# Designing a minibinder for the copper chaperone PCu(A)C

The target was the copper chaperone PCu(A)C from Betaproteobacteria.

Target sequence: MNLGSVACALLLGAAASAWAGSGDVLANNPWLRESVPGQDTASLQMNLTSIRPARLVAVSSPLSAAVKIQRLYPERGKVKAREVDSLRLPKRYTVVFGDKDFALMLVGLKKQLNAGDRVPVSLTVEFSDKRTLKLDIEAEVKPLDLSYKHYRGREVQDHR

Starting binder: DDDDEDEDDEEEMFEILFRMMAKNRENARRVIRRLLKFFRRNRESGDFYEAQRLQIRLIRFYRKMKREREQ

The two are predicted to dock like this:
Amino acid sequence: MNLGSVACALLLGAAASAWAGSGDVLANNPWLRESVPGQDTASLQMNLTSIRPARLVAVSSPLSAAVKIQRLYPERGKVKAREVDSLRLPKRYTVVFGDKDFALMLVGLKKQLNAGDRVPVSLTVEFSDKRTLKLDIEAEVKPLDLSYKHYRGREVQDHR
Amino acid sequence: DDDDEDEDDEEEMFEILFRMMAKNRENARRVIRRLLKFFRRNRESGDFYEAQRLQIRLIRFYRKMKREREQ
């Protein structure tokens, strides 16, 4: 009912596999880039939104020894990563992992990631009332060739 | 086109080395292993995006070799 207005974007029905949560936390479009044999790390791309104030307190996957929660920051013309124990999820604010501020880094990969694989990932979210929610999601491993695409000659015509 | 002294020159040389070494599957595995070692060391130099870019180049090289092997 009142959730219907918030869920109107939800009713696209295309990929129910993208939904993970109890309605309080949404993990959207989790994906990983394919890897080479012997590759040790992989950056998990994902959008994470909580409708309530919360903290991401743990991330894990059976395909890695650990998953590091990282904050990215500029330092002397470089972008550095620092591991943090938890990360705030502000109310109704989408946190983007794999972009300018934050990263989720699988470390100690146990196998090569092949395009089409689905990688189990578990998120633990703690709310301000100290309740925790564990979300089990699957990240899609995508082929690199799609990220190599060149826009068709022009980037954005509306700006030009 | 006056960017001849940037990373592009080093990366072009790297690409040539990849091509020369990728003619043999065993050499290709050896090249990948050495680049992964180099990549691990450069993570400590601390540029997050440069590390991602180098990893992507290695994945692209690996995919190219797999496609050619399937020919």

All structures and binding effects here are computed estimates that experiments would have to confirm.

## Around target Val36 and Leu144

It would seem that the first mutant, Ile56Glu with Ile59Val, left predicted affinity far lower than that of the starting design. Both binder isoleucines had rested against target Arg33 and Leu144, and both replacements kept the leucine but let go of the arginine. Burying a carboxylate beside a leucine is probably costly, though the two replacements could not be judged separately.

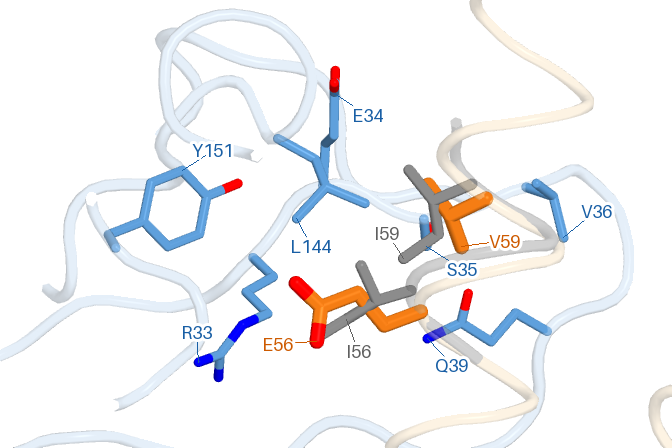
Ile59Val and Ile56Glu near target Arg33, Val36 and Leu144, with old side chains gray, new ones orange and target residues blue. Each close-up shows one of several predicted models, with close polar atoms joined by dashes; the discussion ignores those that don't recur across predictions.

In the presence of Arg40Ser, Gly46Glu and Ile59Thr, modelled binding appeared diminished. The binder shifted, its Thr59 lacked isoleucine's contacts with target Arg33 and Glu34, and its Leu36 came off the target's Val36 loop. Positions 40 and 46 had only grazed the target, so a smaller, more polar residue at 59 was a plausible cause.

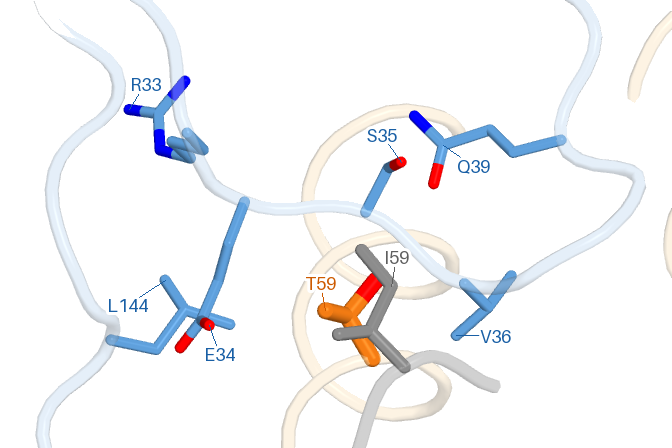
Ile59Thr beside target Arg33, Glu34, Val36 and Leu144.

Next came Leu36Arg, Arg43Glu and Ile56Glu, and predicted binding worsened. Binder Glu56 formed a salt bridge with target Arg33 this time, while binder Arg36 kept target Gly38 but gave up Val36 and Gln39. The new charge pair apparently did not make up for removing hydrophobic side chains.

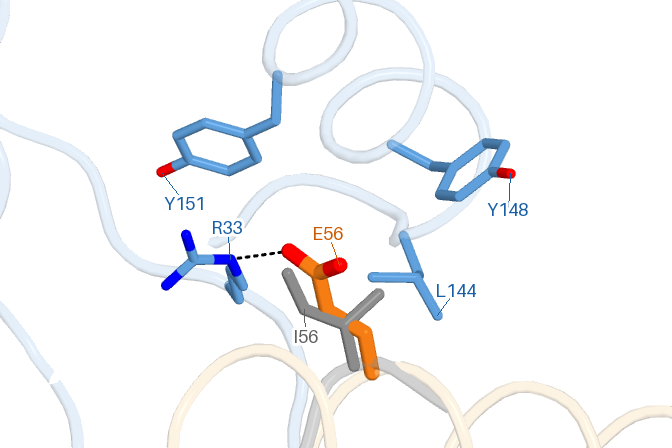
Ile56Glu with target Arg33, Leu144 and Tyr148.

Gln55Glu and Phe61Lys, compared with the running best, produced looser computed binding. Binder Gln55 had lain against target Gln39 and hydrogen-bonded to the backbone of Thr41, whereas glutamate only brushed them. Position 61 had no lasting contact either way, which suggested that the lost amide mattered.

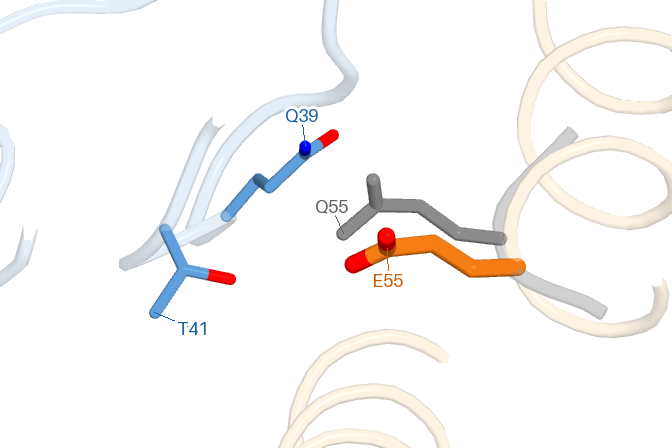
Gln55Glu next to target Gln39 and Thr41.

When Ile56Glu and Ile59Met went into the binder, predicted affinity fell sharply. No reliable bound arrangement emerged, so there were no new contacts to interpret. Every mutant with Glu56 had now fallen behind, hinting that this position needed its hydrophobic side chain.

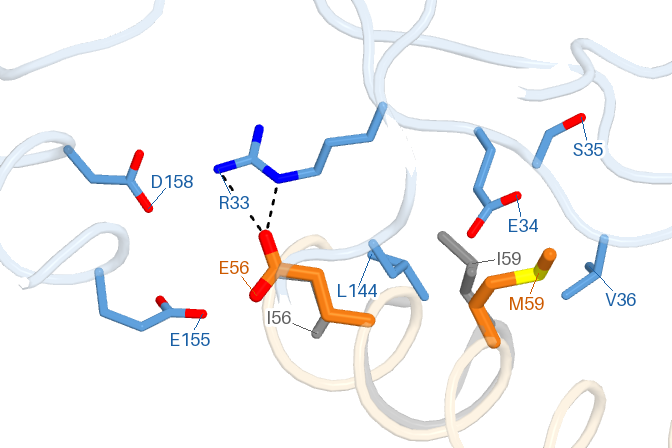
Ile59Met and Ile56Glu with target Arg33, Val36 and Leu144.

## The strand at target Val79

Asp3Glu, Arg29Glu and Phe48Tyr seemed to leave predicted affinity about where it was, and were not kept. Binder Phe48 had sat among target Leu72, Val79, Ala81, Ala103 and Met105, with a backbone hydrogen bond to Val79. Tyrosine preserved most of this, losing Ala81 and adding a hydrogen bond to target Ser43. The other replacements made no persistent contact.

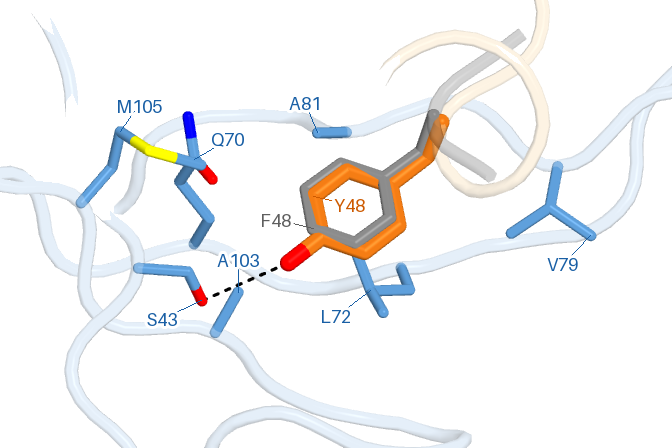
Phe48Tyr among target Ser43, Leu72, Val79 and Met105.

With Phe48Leu and Tyr49Arg present, modelled binding appeared greatly diminished. Both of the binder's rings against target Val79 were gone, and the complex could not be placed with confidence. This hydrophobic surface may need a broad aromatic side chain to cover it.

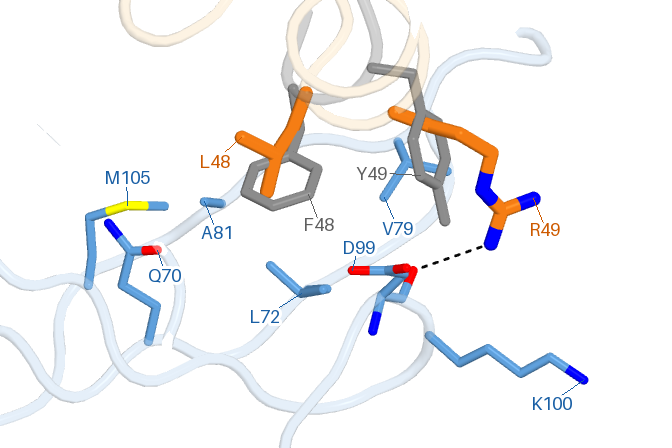
Phe48Leu and Tyr49Arg near target Leu72, Val79 and Met105.

The next mutant combined Leu36Glu, Tyr49His and Arg67Met, and predicted binding improved. Binder His49 stayed against target Val79 and added a hydrogen bond to the backbone of Asp99, while binder Met67 reached target Leu146, which arginine had not. Binder Glu36 retained only target Gly38, but the complex shifted and binder Phe39 settled onto target Val36 and Gly38. No replacement could take sole credit, and all three entered the running best.

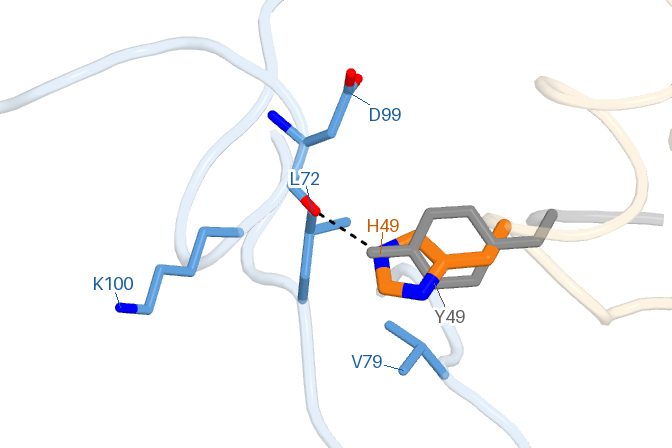
Tyr49His with target Leu72, Val79 and Asp99.

## Along the binder's second and third helices

Against this new running best, Glu15Asp, Phe39Leu and Tyr62Phe produced far looser computed binding. Binder Phe39 and Tyr62 had flanked target Val36, and the mutant yielded no dependable complex. Losing the ring at 39 or the hydroxyl at 62 might have been responsible, but the contacts could not say.

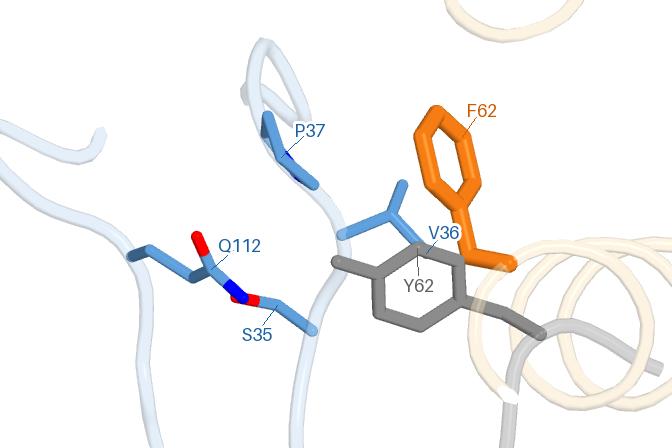
Tyr62Phe beside target Ser35, Val36 and Pro37.

When Phe48Tyr and Gln55Glu were introduced, predicted affinity fell. Binder Tyr48 again found target Ser43, and binder Glu55 gained a salt bridge with target Arg33. However, binder positions 48 and 49 both lost their hold on target Asp99, which may have offset those gains.

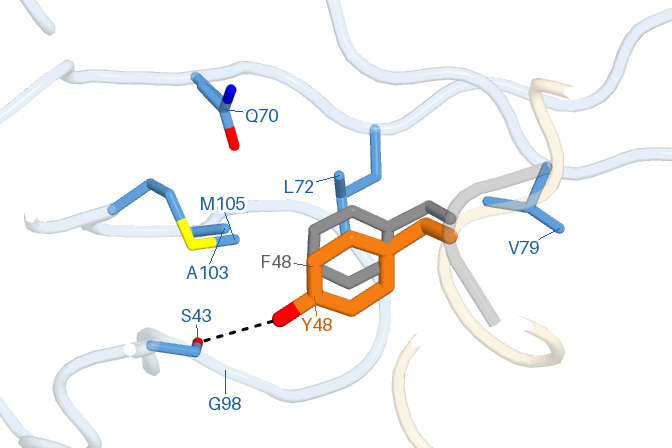
Phe48Tyr with target Ser43, Leu72, Val79 and Met105.

It would seem that Glu11Ala, Leu58Ala and Ile59Val left predicted affinity higher, and all were carried forward. Binder Ala58 met target Val36 more fully than leucine had, binder Phe18 joined it there, and binder Val59 added target Ser35 to isoleucine's contacts. Ala11 stayed clear of the target. Smaller side chains perhaps let the helix sit closer. Valine's success here also pointed to Glu56 as the likelier problem in the first mutant.

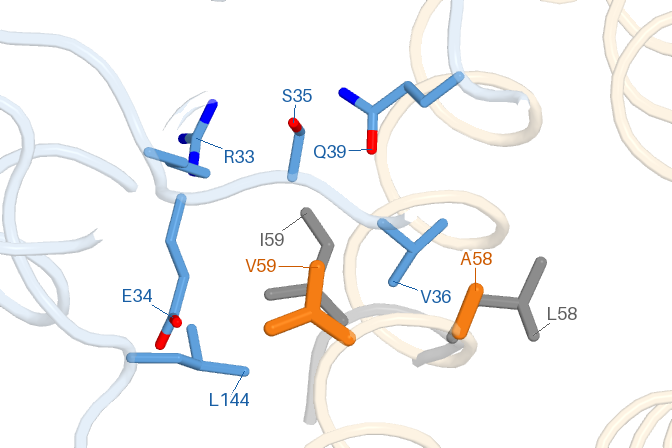
Ile59Val and Leu58Ala facing target Glu34, Ser35, Val36 and Leu144.

In the presence of Phe48Tyr and Ala51Leu, modelled binding appeared enhanced, and this mutant became the running best. Binder Tyr48 hydrogen-bonded to target Ser43, while binder Leu51 only skimmed target Thr41. Elsewhere, binder His49 engaged target Tyr151 and binder Asp8 reached target His159. Tyr48 had made the same bond in mutants that did not advance, so the gain probably depended on Leu51 or the surrounding sequence.

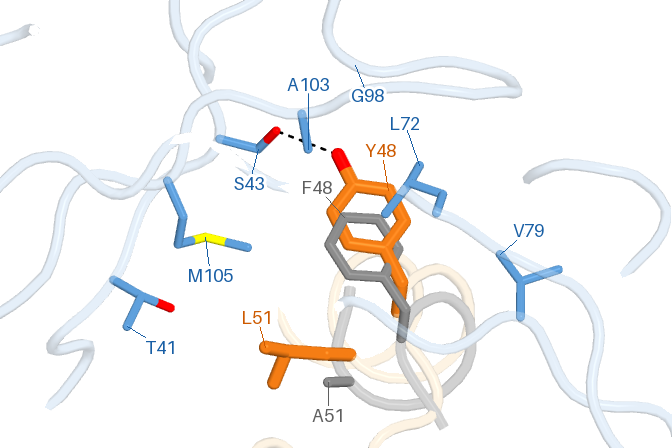
Phe48Tyr and Ala51Leu near target Thr41, Ser43, Val79 and Met105.

## The target's tail and other charged edges

For Glu7Asp, Leu35Ile and Lys64Phe, predicted binding worsened. Binder Ile35 nestled against target Gly38, and Asp7 no longer sat near the like-charged target Glu155. But Phe64 gave up lysine's salt bridge with target Asp158, and the binder shifted, losing its hydrogen bonds to target Tyr151 and His159. A looser grip on the target's C-terminal tail may explain the result.

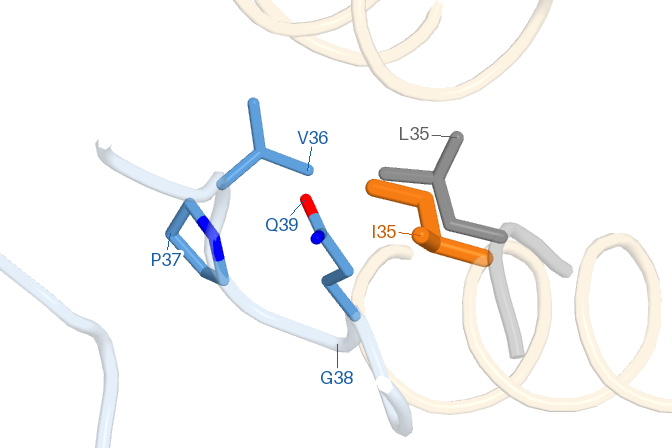
Leu35Ile beside target Val36, Pro37 and Gly38.

Arg43Lys, Val59Glu and Lys64Gln, compared with the running best, produced weaker computed binding. The replacements at binder positions 43 and 64 removed salt bridges to target Asp40 and Asp158, respectively. Binder Glu59 lost target Ser35 and Val36 and put a negative charge near target Glu34. Any of these could have contributed.

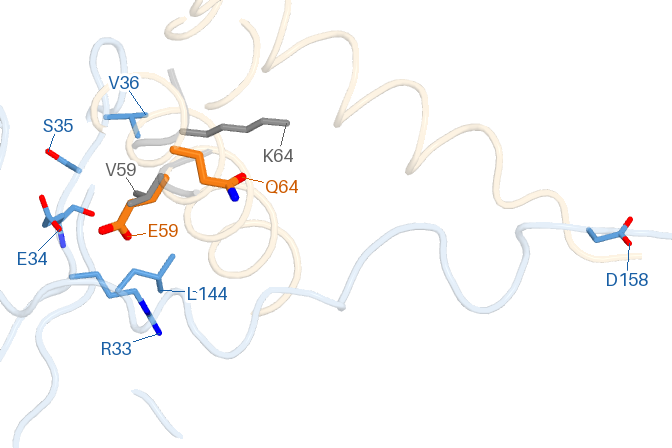
Val59Glu and Lys64Gln with target Glu34, Val36, Leu144 and Asp158.

With Asp3Asn, Glu7Tyr and Glu50Ser in the binder, predicted affinity fell. Position 3 remained out of contact, and binder Tyr7 only grazed target His150. Binder Ser50 could not reproduce glutamate's salt bridge with target Arg154, again suggesting that charge pairs along the tail were useful.

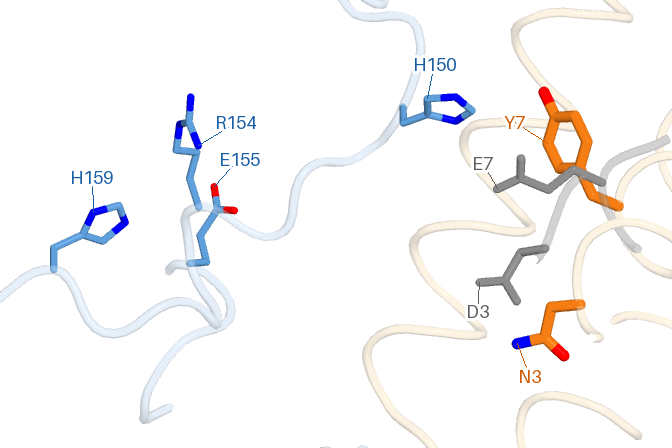
Glu7Tyr and Asp3Asn with target His150, Glu155 and His159.

Arg43Glu and Gln55Glu seemed to leave predicted affinity roughly unchanged, and the running best stood. Binder Glu43 traded a salt bridge with target Asp40 for one with Lys68, and also reached target Gln70, Met105 and Val107. Binder Glu55 paired with target Arg33 but lost the hydrogen bond to the backbone of Thr41. With the bonds to target Asp99 and His159 also gone, gains and losses apparently balanced.

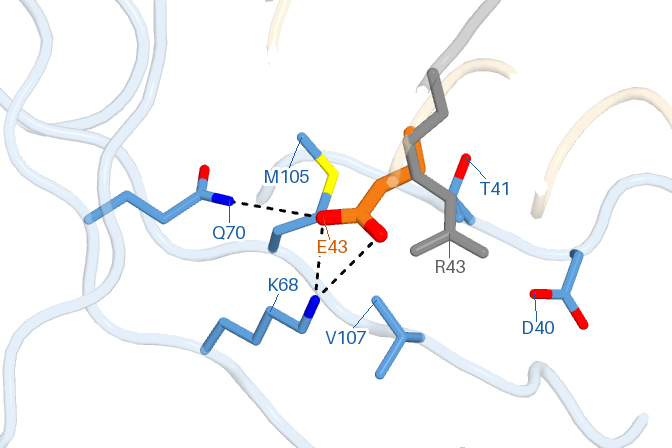
Arg43Glu among target Asp40, Lys68, Gln70 and Met105.

## Facing target Tyr151 and Leu144

In the presence of His49Phe, Val59Asp and Arg60Met, modelled binding appeared much diminished. Binder Phe49 kept only target Val79, lacking histidine's hydrogen bonds to Asp99, Tyr151 and Arg152. Binder Arg60 had bonded to the target backbone at Leu146, Tyr148 and Val156, which methionine's side chain cannot do. The binder moved, leaving its Asp59 and Met60 in only faint contact with target Leu146.

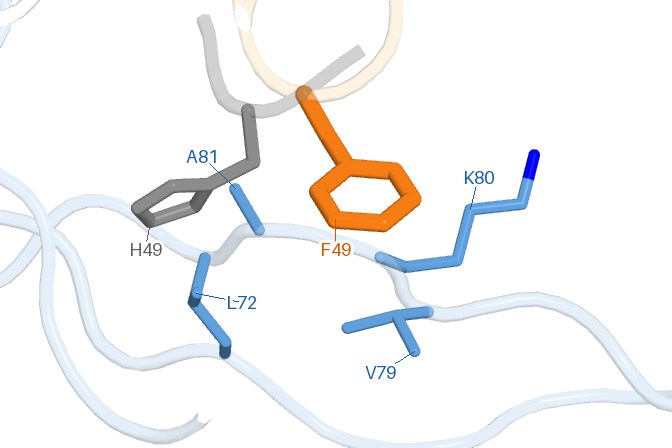
His49Phe near target Leu72, Val79 and Ala81, with the old binder laid onto the new pose.

When His49Phe was paired with Val59Asn, predicted binding worsened. Binder Asn59 hydrogen-bonded to the backbone of target Glu34 and Ser35, but binder Phe49 again lacked histidine's polar links, although it picked up target Leu72. The milder loss was consistent with Arg60 being valuable, or with a neutral residue at 59 being less disruptive than an acid.

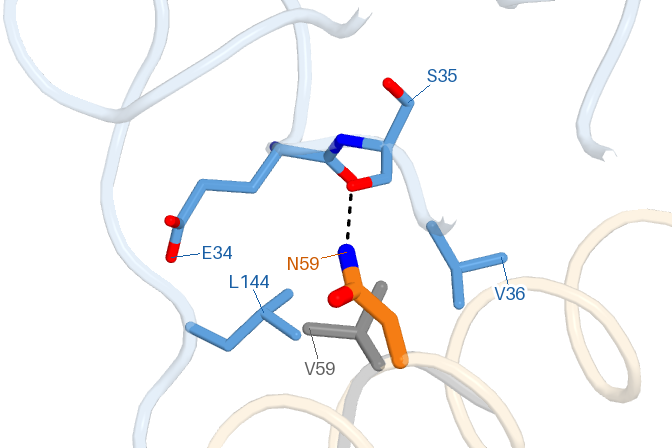
Val59Asn against target Glu34, Ser35, Val36 and Leu144.

## What the target wants from a binder

The best design overall carried Glu11Ala, Leu36Glu, Phe48Tyr, Tyr49His, Ala51Leu, Leu58Ala, Ile59Val and Arg67Met. It had a confidently modelled interface and was predicted to bind far better than the starting design.

Final binder: DDDDEDEDDEAEMFEILFRMMAKNRENARRVIRRLEKFFRRNRESGDYHELQRLQIRAVRFYRKMKMEREQ

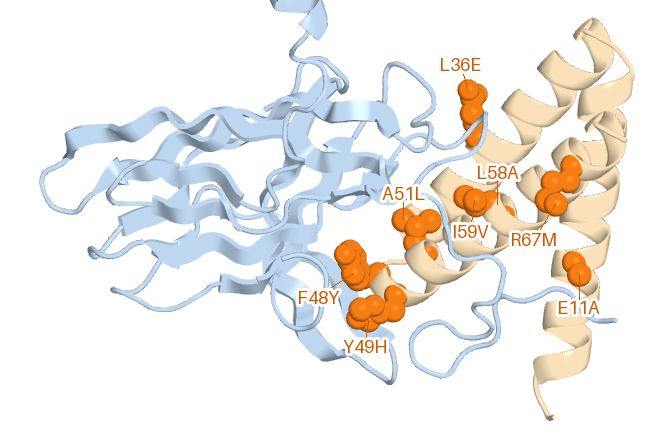
The whole final complex, with the target pale blue, the binder pale orange and side chains that differ from the start as orange spheres.

The predictions favored an aromatic residue at binder position 48, either tyrosine or phenylalanine, covering target Leu72, Val79, Ala103 and Met105. Beside it, they favored histidine at 49, a ring that could both rest on target Val79 and form hydrogen bonds. Around target Val36 and Leu144, they favored hydrophobic binder residues: isoleucine at 56, compact alanine and valine at 58 and 59, and the rings of Phe39 and Tyr62.

At the polar edges, the favored design kept binder Gln55 against target Gln39 and Thr41, Arg60 along the backbone of the target's tail, and Glu50 and Lys64 paired with target Arg154 and Asp158. Binder position 43 could accommodate either charge, depending on its neighbors.

The predictions argued against glutamate at binder position 56, polar or acidic residues at 59, removing the rings at 48 and 49, and giving up polar links to the tail. An extra salt bridge to target Arg33 never came with a predicted gain. Because every mutant combined replacements, these preferences remain inferences from combinations.